The target is a cupin from Brachybacterium, a member of a protein family known for its barrel of beta strands. The site runs from the target's N-terminal tail along a helix and across to a strand and the loop that follows it.

Target sequence: MVALTNVITLAIDRAREAADGHYTRHLVRTGPLQQTVIALREGVRLAEHESEVPATIYILYGAIRVDSAEPFVLESGYLHEMPAQRRSVEAISDTVLLLTAVPGPDSVEGEDSVHVLPPL

The starting design is a 73-residue minibinder that faces this site with its third and fourth helices.

Starting sequence: SSPEFEAKYAKAKEISENPEKYVNYYDEVQDIFDELLNILNKLPDKKEAKKLMFEVDDMFEVFQAAYDKKRAQ

Structure prediction before any mutation:
């Protein structure tokens, strides 16, 4: 059992020192429900994701912009359903988020879907 | 550091050096690494704590790679 505040400290420090500005850590992994911490340095963008996996996103620290059919900003303390179709997710500031997902037994997309985009 | 920390750190290191022995015990392994993070975040020397957290996280990543390889089989 881990305190999320302790994971936030590790995750943001790792993302700030990573060449691509991102860090991922599994918190709950062995069952059908998975929870993953993702940290992004300010300005980092994640690639378009074509998953139908049911997922929610909760912002632990910072803020993101989701570029989808109805674009929105999600700030610290907010929970939202992850859009199945999106062009990108961008960290507006240094960000740590919690992704909760129920991937299918054979879903590869639920395990390794984070791709950093070049700066615009 | 405390005797609890030293025992968990030694176990984490042993796991990272022999990860195939532990791939069937993912949740138990994760509990060890999680508790190390909890301990390290309480340290007053934040520079040393950060260094140790990166080392411990690197060990966990070695274990996760072995776990991923087992899942692919």
């Amino acid at each position: 059992m881990v305190a999320l505040t302790n994971v936030i400290t590790l995750a943001i420090d790792r993302a700030r020192e990573a060449a691509d500005g991102h860090y991922t850590r599994h918190l709950v992994r062995t069952g059908p429900l998975q929870q993953t911490v993702i940290a992004l340095r300010e300005g980092v963008r994640l690639a378009e994701h074509e998953s139908e996996v049911p997922a929610t996103i909760y912002i632990l620290y910072g803020a993101i912009r989701v570029d989808s059919a109805e674009p929105f900003v999600l700030e610290s303390g907010y929970l939202h359903e992850m859009p199945a179709q999106r062009r990108s997710v961008e960290a507006i500031s240094d960000t740590v988020l919690l992704l909760t997902a129920v991937p299918g037994p054979d879903s590869v997309e639920g395990e390794d879907s984070v791709h950093v985009l070049p700066p615009l | 550091s405390s005797p609890e920390f030293e025992a968990k750190y030694a176990k984490a290191k042993e796991i990272s050096e022999n990860p195939e022995k532990y791939v069937n015990y993912y949740d138990e392994v994760q509990d060890i690494f999680d508790e190390l993070l909890n301990i390290l975040n309480k340290l007053p020397d934040k520079k040393e704590a950060k260094k140790l957290m990166f080392e411990v996280d690197d060990m966990f990543e070695v274990f996760q790679a072995a776990y991923d390889k087992k899942r692919a089989q």

Every structure here is computed, and every effect on binding reflects how a structure prediction model rates the interface, with nothing measured. Each trial applies one or two mutations to the best design so far.

## Trial 1: D34W/F60Y

What does D34W/F60Y do to the binder? D34, on helix 3, lies against target V2 and forms a salt bridge with target R25, while F60, on helix 4, rests on the same arginine.

The variant underperforms the starting design in silico. W34 touches target V2 and L27, and Y60 stays on R25, but the salt bridge goes, as do hydrogen bonds from binder Q30 and N38 to the backbone of target H26 and A3. The bulky tryptophan may disturb this polar patch, though either mutation could be responsible.

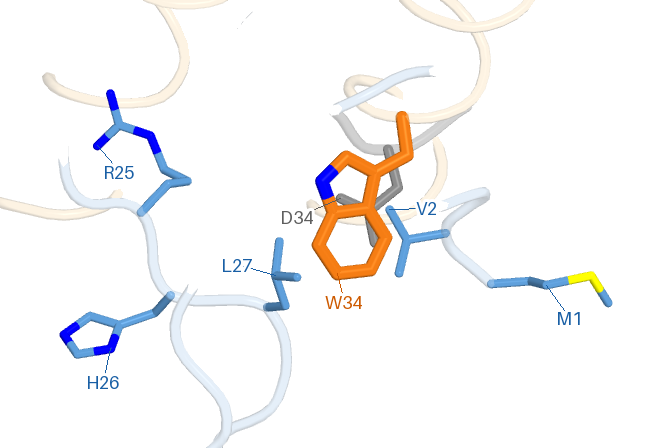
D34W near target V2, R25 and L27, with the old side chain in gray, the new one in orange and target residues in blue. Dashes in these pictures mark polar contacts in a single prediction; some don't hold up in repeat predictions, and the text doesn't count them.

## Trial 2: Q64M

Binder Q64, on helix 4, hydrogen-bonds to target R29. How does Q64M, with a nonpolar side chain of similar length, fare?

It comes out behind in the prediction. M64 only grazes target H26 and gives up the bond to R29, probably because methionine lacks the amide oxygen that suits an arginine partner.

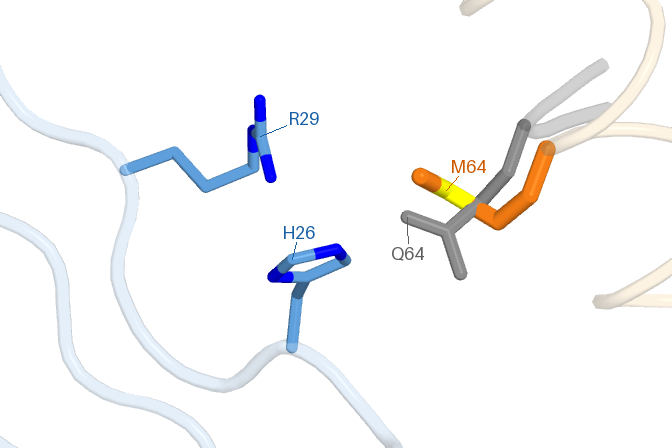
Q64M beside target H26 and R29.

## Trial 3: N41D/K50H

What happens when N41D/K50H makes the binder more negative? N41, on helix 3, touches target N6, and K50, on helix 4, lies against target D13 and forms a salt bridge with E17.

This pair is far inferior by the score. The binder can no longer be placed reliably, so there are no new contacts to read. Removing positive charge near the target's acidic residues is a plausible cause, but the added aspartate could also contribute.

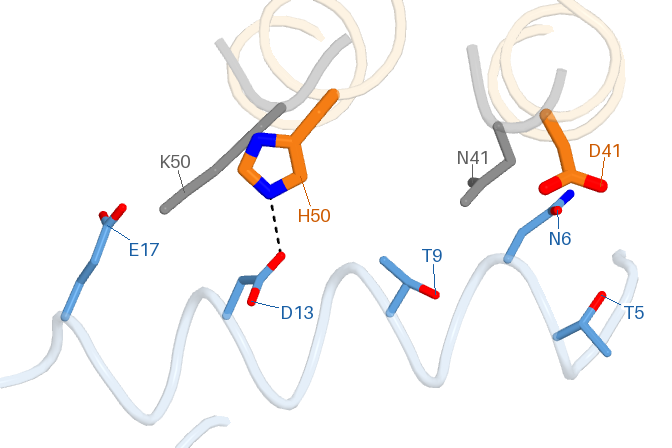
N41D and K50H with target N6, T9, D13 and E17.

## Trial 4: N38H/Q64I

Binder N38, on helix 3, touches target V2 and hydrogen-bonds to target N6 and the backbone of M1 and A3. Binder Q64 bonds to target R29. What comes of N38H/Q64I?

The prediction is about level, so the starting design stays. The binder shifts, with H38 resting on and bonding to target N6 and binder D34 reaching the backbone of target A3. I64 loses target R29 and merely brushes H26. Gains near the target's N-terminus may offset losses at its R29 loop.

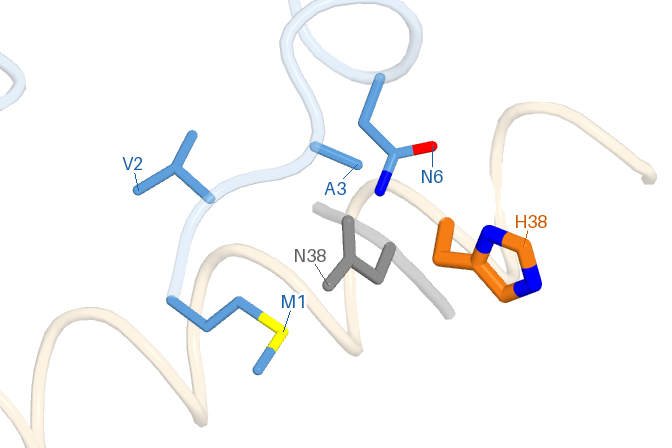
N38H among target M1, V2, A3 and N6.

## Trial 5: Q30D/D57E

How does the interface respond to Q30D/D57E? Binder Q30, on helix 3, hydrogen-bonds to the backbone of target H26 and L27. Binder D57, on helix 4, touches target L10, hydrogen-bonds to Y23 and forms salt bridges with R14 and R25.

The variant falls far behind in the prediction, with no dependable placement on the target. Glutamate keeps the charge but may be too long for the space between the arginines, and the shorter D30 might miss the strand. This trial cannot separate those effects.

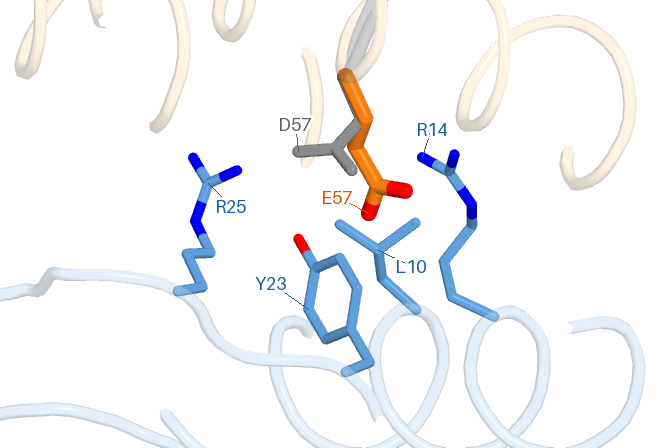
D57E, overlaid on the earlier design's pose, with target L10, R14, Y23 and R25.

## Trial 6: L37F

Binder L37, on helix 3, makes a hydrophobic contact with target L10. What does the larger side chain of L37F bring?

By the score, it is inferior to the starting design. F37 keeps target L10 and reaches R25, and binder M53 also meets L10, but binder N38 loses its hold on target V2 and A3. Fitting the ring in may displace neighboring contacts.

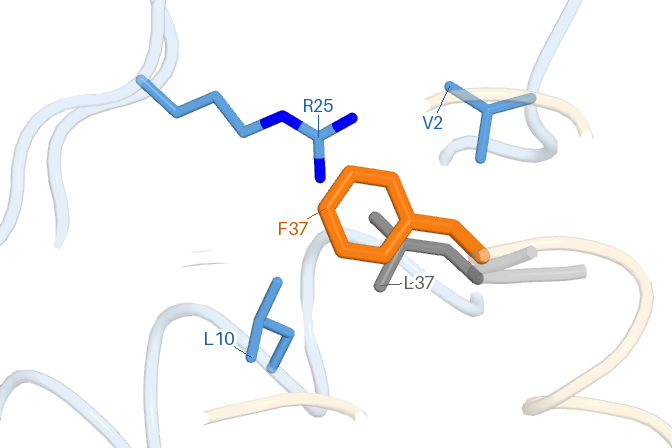
L37F next to target V2, L10 and R25.

## Trial 7: N38T/F60W

What if one side chain shrinks and another grows, as in N38T/F60W? Binder N38 bonds to the target's N-terminal backbone and N6, and binder F60 leans on target R25.

The result is roughly a tie in silico, and neither mutation is kept. T38 retains only the bond to target N6, while W60 stays against target R25. Binder D34 gains hydrogen bonds to target A3 and N6, perhaps making up for those lost elsewhere.

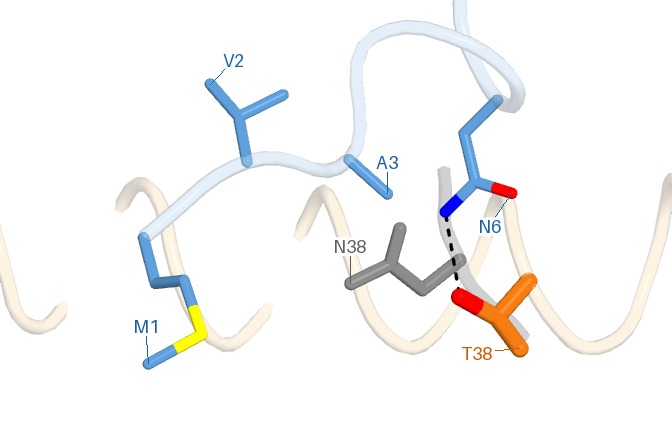
N38T with target M1, V2, A3 and N6.

## Trial 8: D57N

Binder D57 pairs with target R14 and R25 and bonds to Y23. What happens when D57N keeps its shape but makes it neutral?

The design underperforms by a wide margin in silico, and its position on the target becomes uncertain. Since the size hardly changes, the likely explanation is that the two arginines need a negative charge between them.

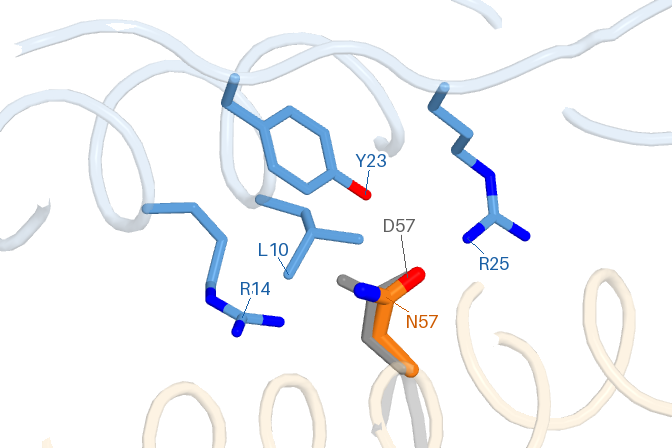
D57N, superimposed on the earlier design's pose, with target L10, R14, Y23 and R25.

## Trial 9: Q30E/D57Y

How does Q30E/D57Y compare? It puts an acid where binder Q30 bonds to the backbone of target H26 and L27, and an aromatic ring where binder D57 bridges target R14 and R25.

It comes out far behind in the prediction, leaving no trustworthy arrangement to inspect. Losing the charge at position 57 could be enough, judging by D57N, although the ring's bulk and Q30E may add to the cost.

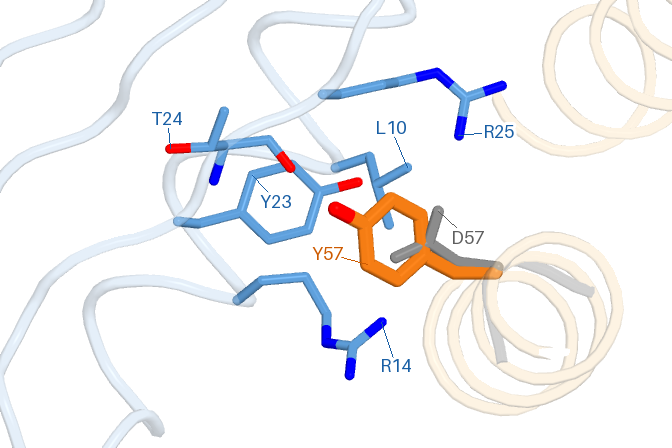
D57Y, placed on the earlier design's pose, with target L10, R14, Y23 and R25.

## Trial 10: Q30L

Binder Q30 uses its amide to bond to the backbone of target H26 and L27. What does the hydrophobic swap Q30L do?

Leucine underperforms glutamine in silico. It rests against target L27, but its side chain cannot hydrogen-bond, and the bonds from binder D27 to target T30 and binder Q64 to target R29 also disappear. In this pose, glutamine probably helps align the binder along the strand.

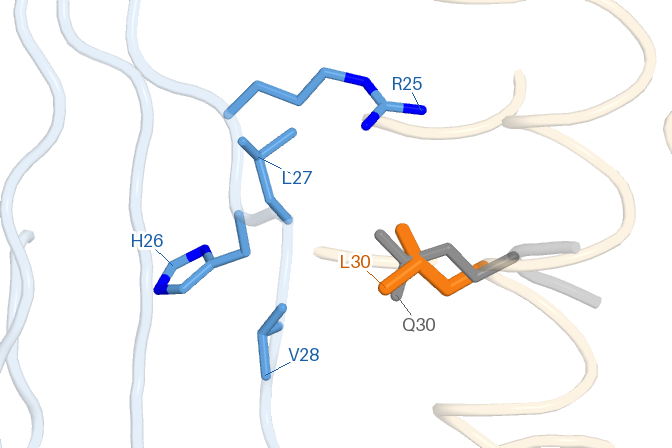
Q30L alongside target R25, H26, L27 and V28.

## Trial 11: D57W

What follows when D57W puts the largest side chain where the binder's aspartate meets target L10, R14, Y23 and R25?

The variant is far inferior by the score, and no convincing docked structure emerges. Every replacement tried here, alone or paired, has ended this way, suggesting that the pocket needs both a short side chain and a negative charge.

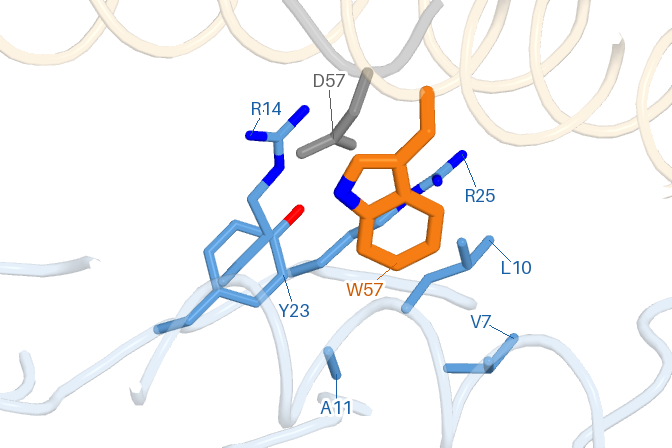
D57W amid target V7, L10, R14, Y23 and R25.

## Trial 12: D68N

Farther along helix 4, binder D68 forms a salt bridge with target R29. How does its neutral counterpart fare in D68N?

The prediction puts it far behind the starting design. N68 hardly reaches target R29, binder Q64 loses its bond to that arginine, and binder Y26 and D27 give up contacts with target T30. The salt bridge seems to steady this whole end of the interface.

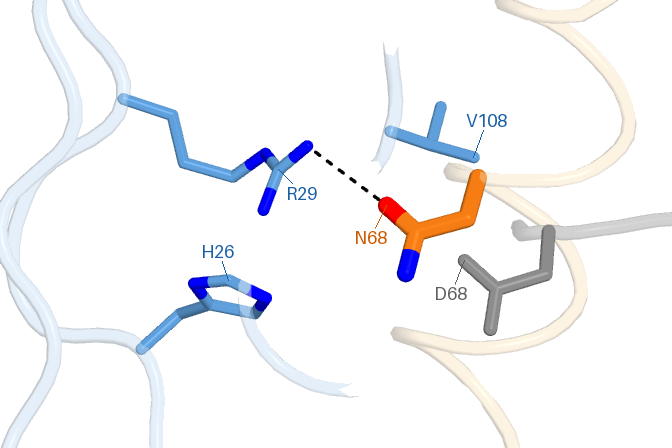
D68N with target H26, R29 and V108.

## Trial 13: Y67A

The ring of binder Y67, on helix 4, lies against target R29. What is the effect of trimming it with Y67A?

The trimmed design underperforms in silico. A67 makes no lasting contact with the target, and binder Q64 again loses its bond to target R29. The ring may hold that arginine in place for its polar partners.

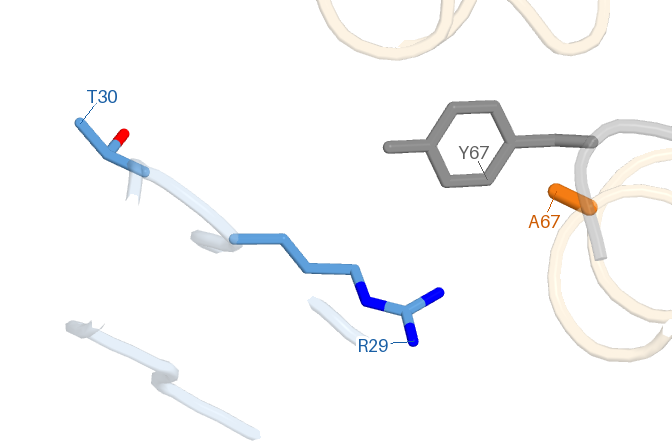
Y67A near target R29 and T30.

## Trial 14: N38H

What does N38H do alone? Binder N38 touches target V2 and bonds to target N6 and the backbone of M1 and A3.

It outperforms the starting design in silico and becomes the best design so far. The pose shifts as H38 settles against target N6 and hydrogen-bonds to it. Binder D34 trades its salt bridge with target R25 for a bond to the backbone of A3, and binder Q30 picks up R25.

Histidine may seat the binder better against the start of the target's helix. The tie in trial 4 now suggests that Q64I cancels this gain.

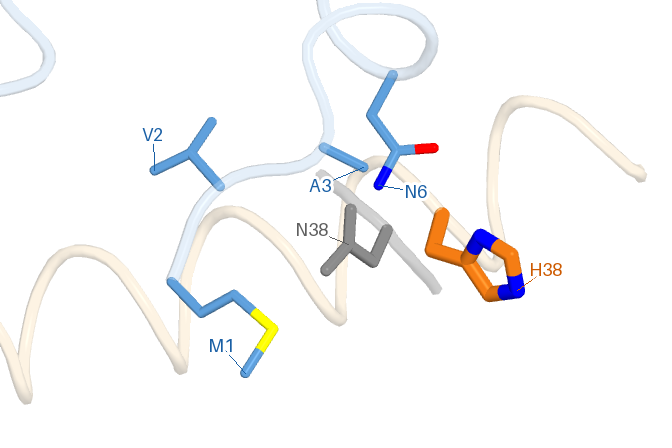
N38H beside target M1, V2, A3 and N6.

## Trial 15: D31V/F60Y

With H38 carried forward, how does D31V/F60Y fare? Binder D31, on helix 3, bonds to the backbone of target M1, and binder F60 rests on target R25.

The pair comes out ahead in the prediction, and both mutations join the best design so far. Y60 keeps the contact with target R25 and adds a hydrogen bond to the backbone of H26, while binder Q30 loses its bonds to both. V31 only skims target M1.

The tyrosine hydroxyl is an appealing explanation, but neither mutation is tested alone. Y60 does not make this bond in trial 1, so its surroundings probably matter.

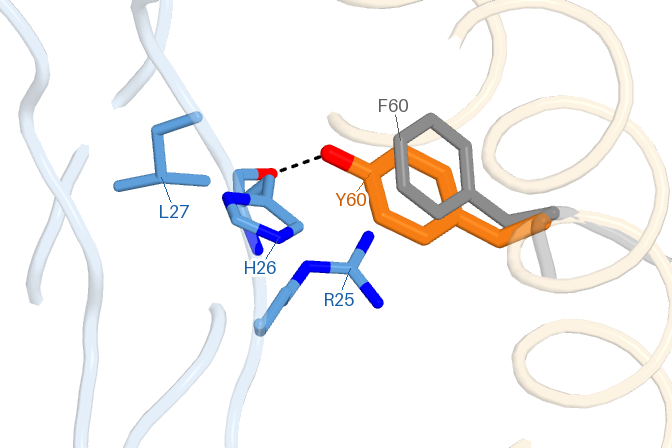
F60Y with target R25, H26 and L27.

## Trial 16: P44G

Binder P44 sits in the loop between helices 3 and 4, without any persistent target contact. What does P44G change?

The variant is far inferior by the score to the best design so far. G44 also stays clear of the target, and the only contact lost is between binder Y26 and target T30, which does little to explain the drop. Swapping rigid proline for flexible glycine may loosen the arrangement of the helices.

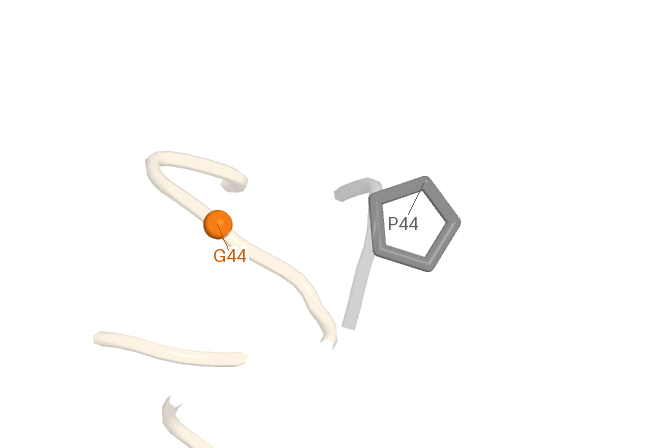
P44G, with the old binder overlaid on the new pose and no target residue near enough to draw.

## Trial 17: Q30K/K50Q

What happens when Q30K/K50Q moves a positive charge from helix 4 to helix 3? Binder Q30 now only brushes target V2, H26 and L27, while binder K50 still touches target D13 and pairs with E17.

This variant underperforms heavily in silico. K30 bonds to the backbone of target L27 and Q50 to target D13, but the E17 salt bridge is gone, and binder D34 loses bonds to target A3 and N6. As in trial 3, removing K50 is a suspect, though a second mutation clouds the attribution.

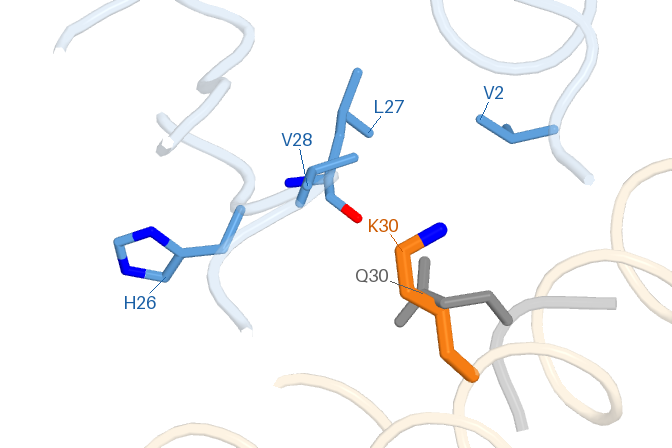
Q30K near target V2, H26, L27 and V28.

## Trial 18: D34I/L37Y

Binder D34 now touches target V2 and bonds to A3 and N6, while binder L37 meets target L10. How does D34I/L37Y compare?

It lands far behind the best design so far in the prediction. I34 touches target V2 and V7 but loses the hydrogen bonds. Y37 contacts target N6 and L10 and bonds to R25, and binder Q30 regains bonds to the strand, while binder Y67 leaves target R29. The new contacts apparently cannot replace the old ones, and either mutation may be at fault.

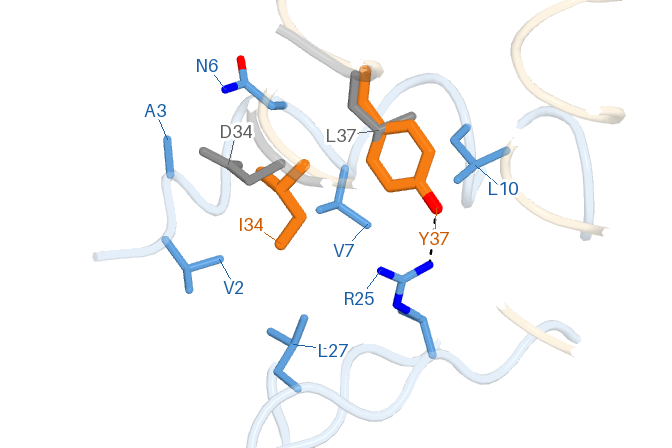
D34I and L37Y with target V2, A3, N6, V7, L10 and R25.

## What this target wants

The best design overall is D31V/N38H/F60Y, from trial 15. It far outperforms the starting design in silico, and its interface is predicted with confidence.

Final sequence: SSPEFEAKYAKAKEISENPEKYVNYYDEVQVIFDELLHILNKLPDKKEAKKLMFEVDDMYEVFQAAYDKKRAQ

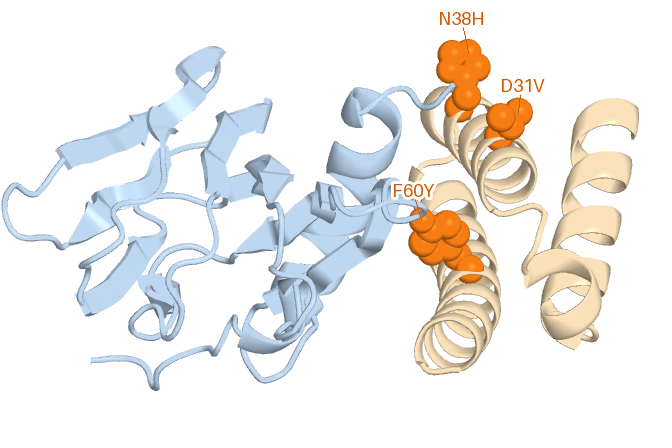
The final complex, with the target in pale blue, the binder in pale orange and the side chains of D31V/N38H/F60Y as orange spheres.

Above all, the predictions favor acidic side chains facing the target's arginines. Binder D57 sits between target R14 and R25, with binder D58 also pairing with R14, and binder D68 holds target R29. Making either D57 or D68 neutral carries a large predicted cost. Around target R29, the predictions also prefer a hydrogen-bonding glutamine at binder position 64 and an aromatic ring at 67.

Along the target's helix, binder L37, M53 and F54 cover target L10, with leucine favored over phenylalanine at 37. The target's N-terminal region is best met by polar residues, histidine at binder position 38 and probably aspartate at 34. Binder Y60 and V31 are supported only as a pair, and the case for binder K50 opposite target E17 also rests on double mutations.

The predictions argue against lengthening binder D57, putting large nonpolar side chains at 30, 34 or 64, and replacing the loop proline at 44 with glycine, even though it lies away from the target.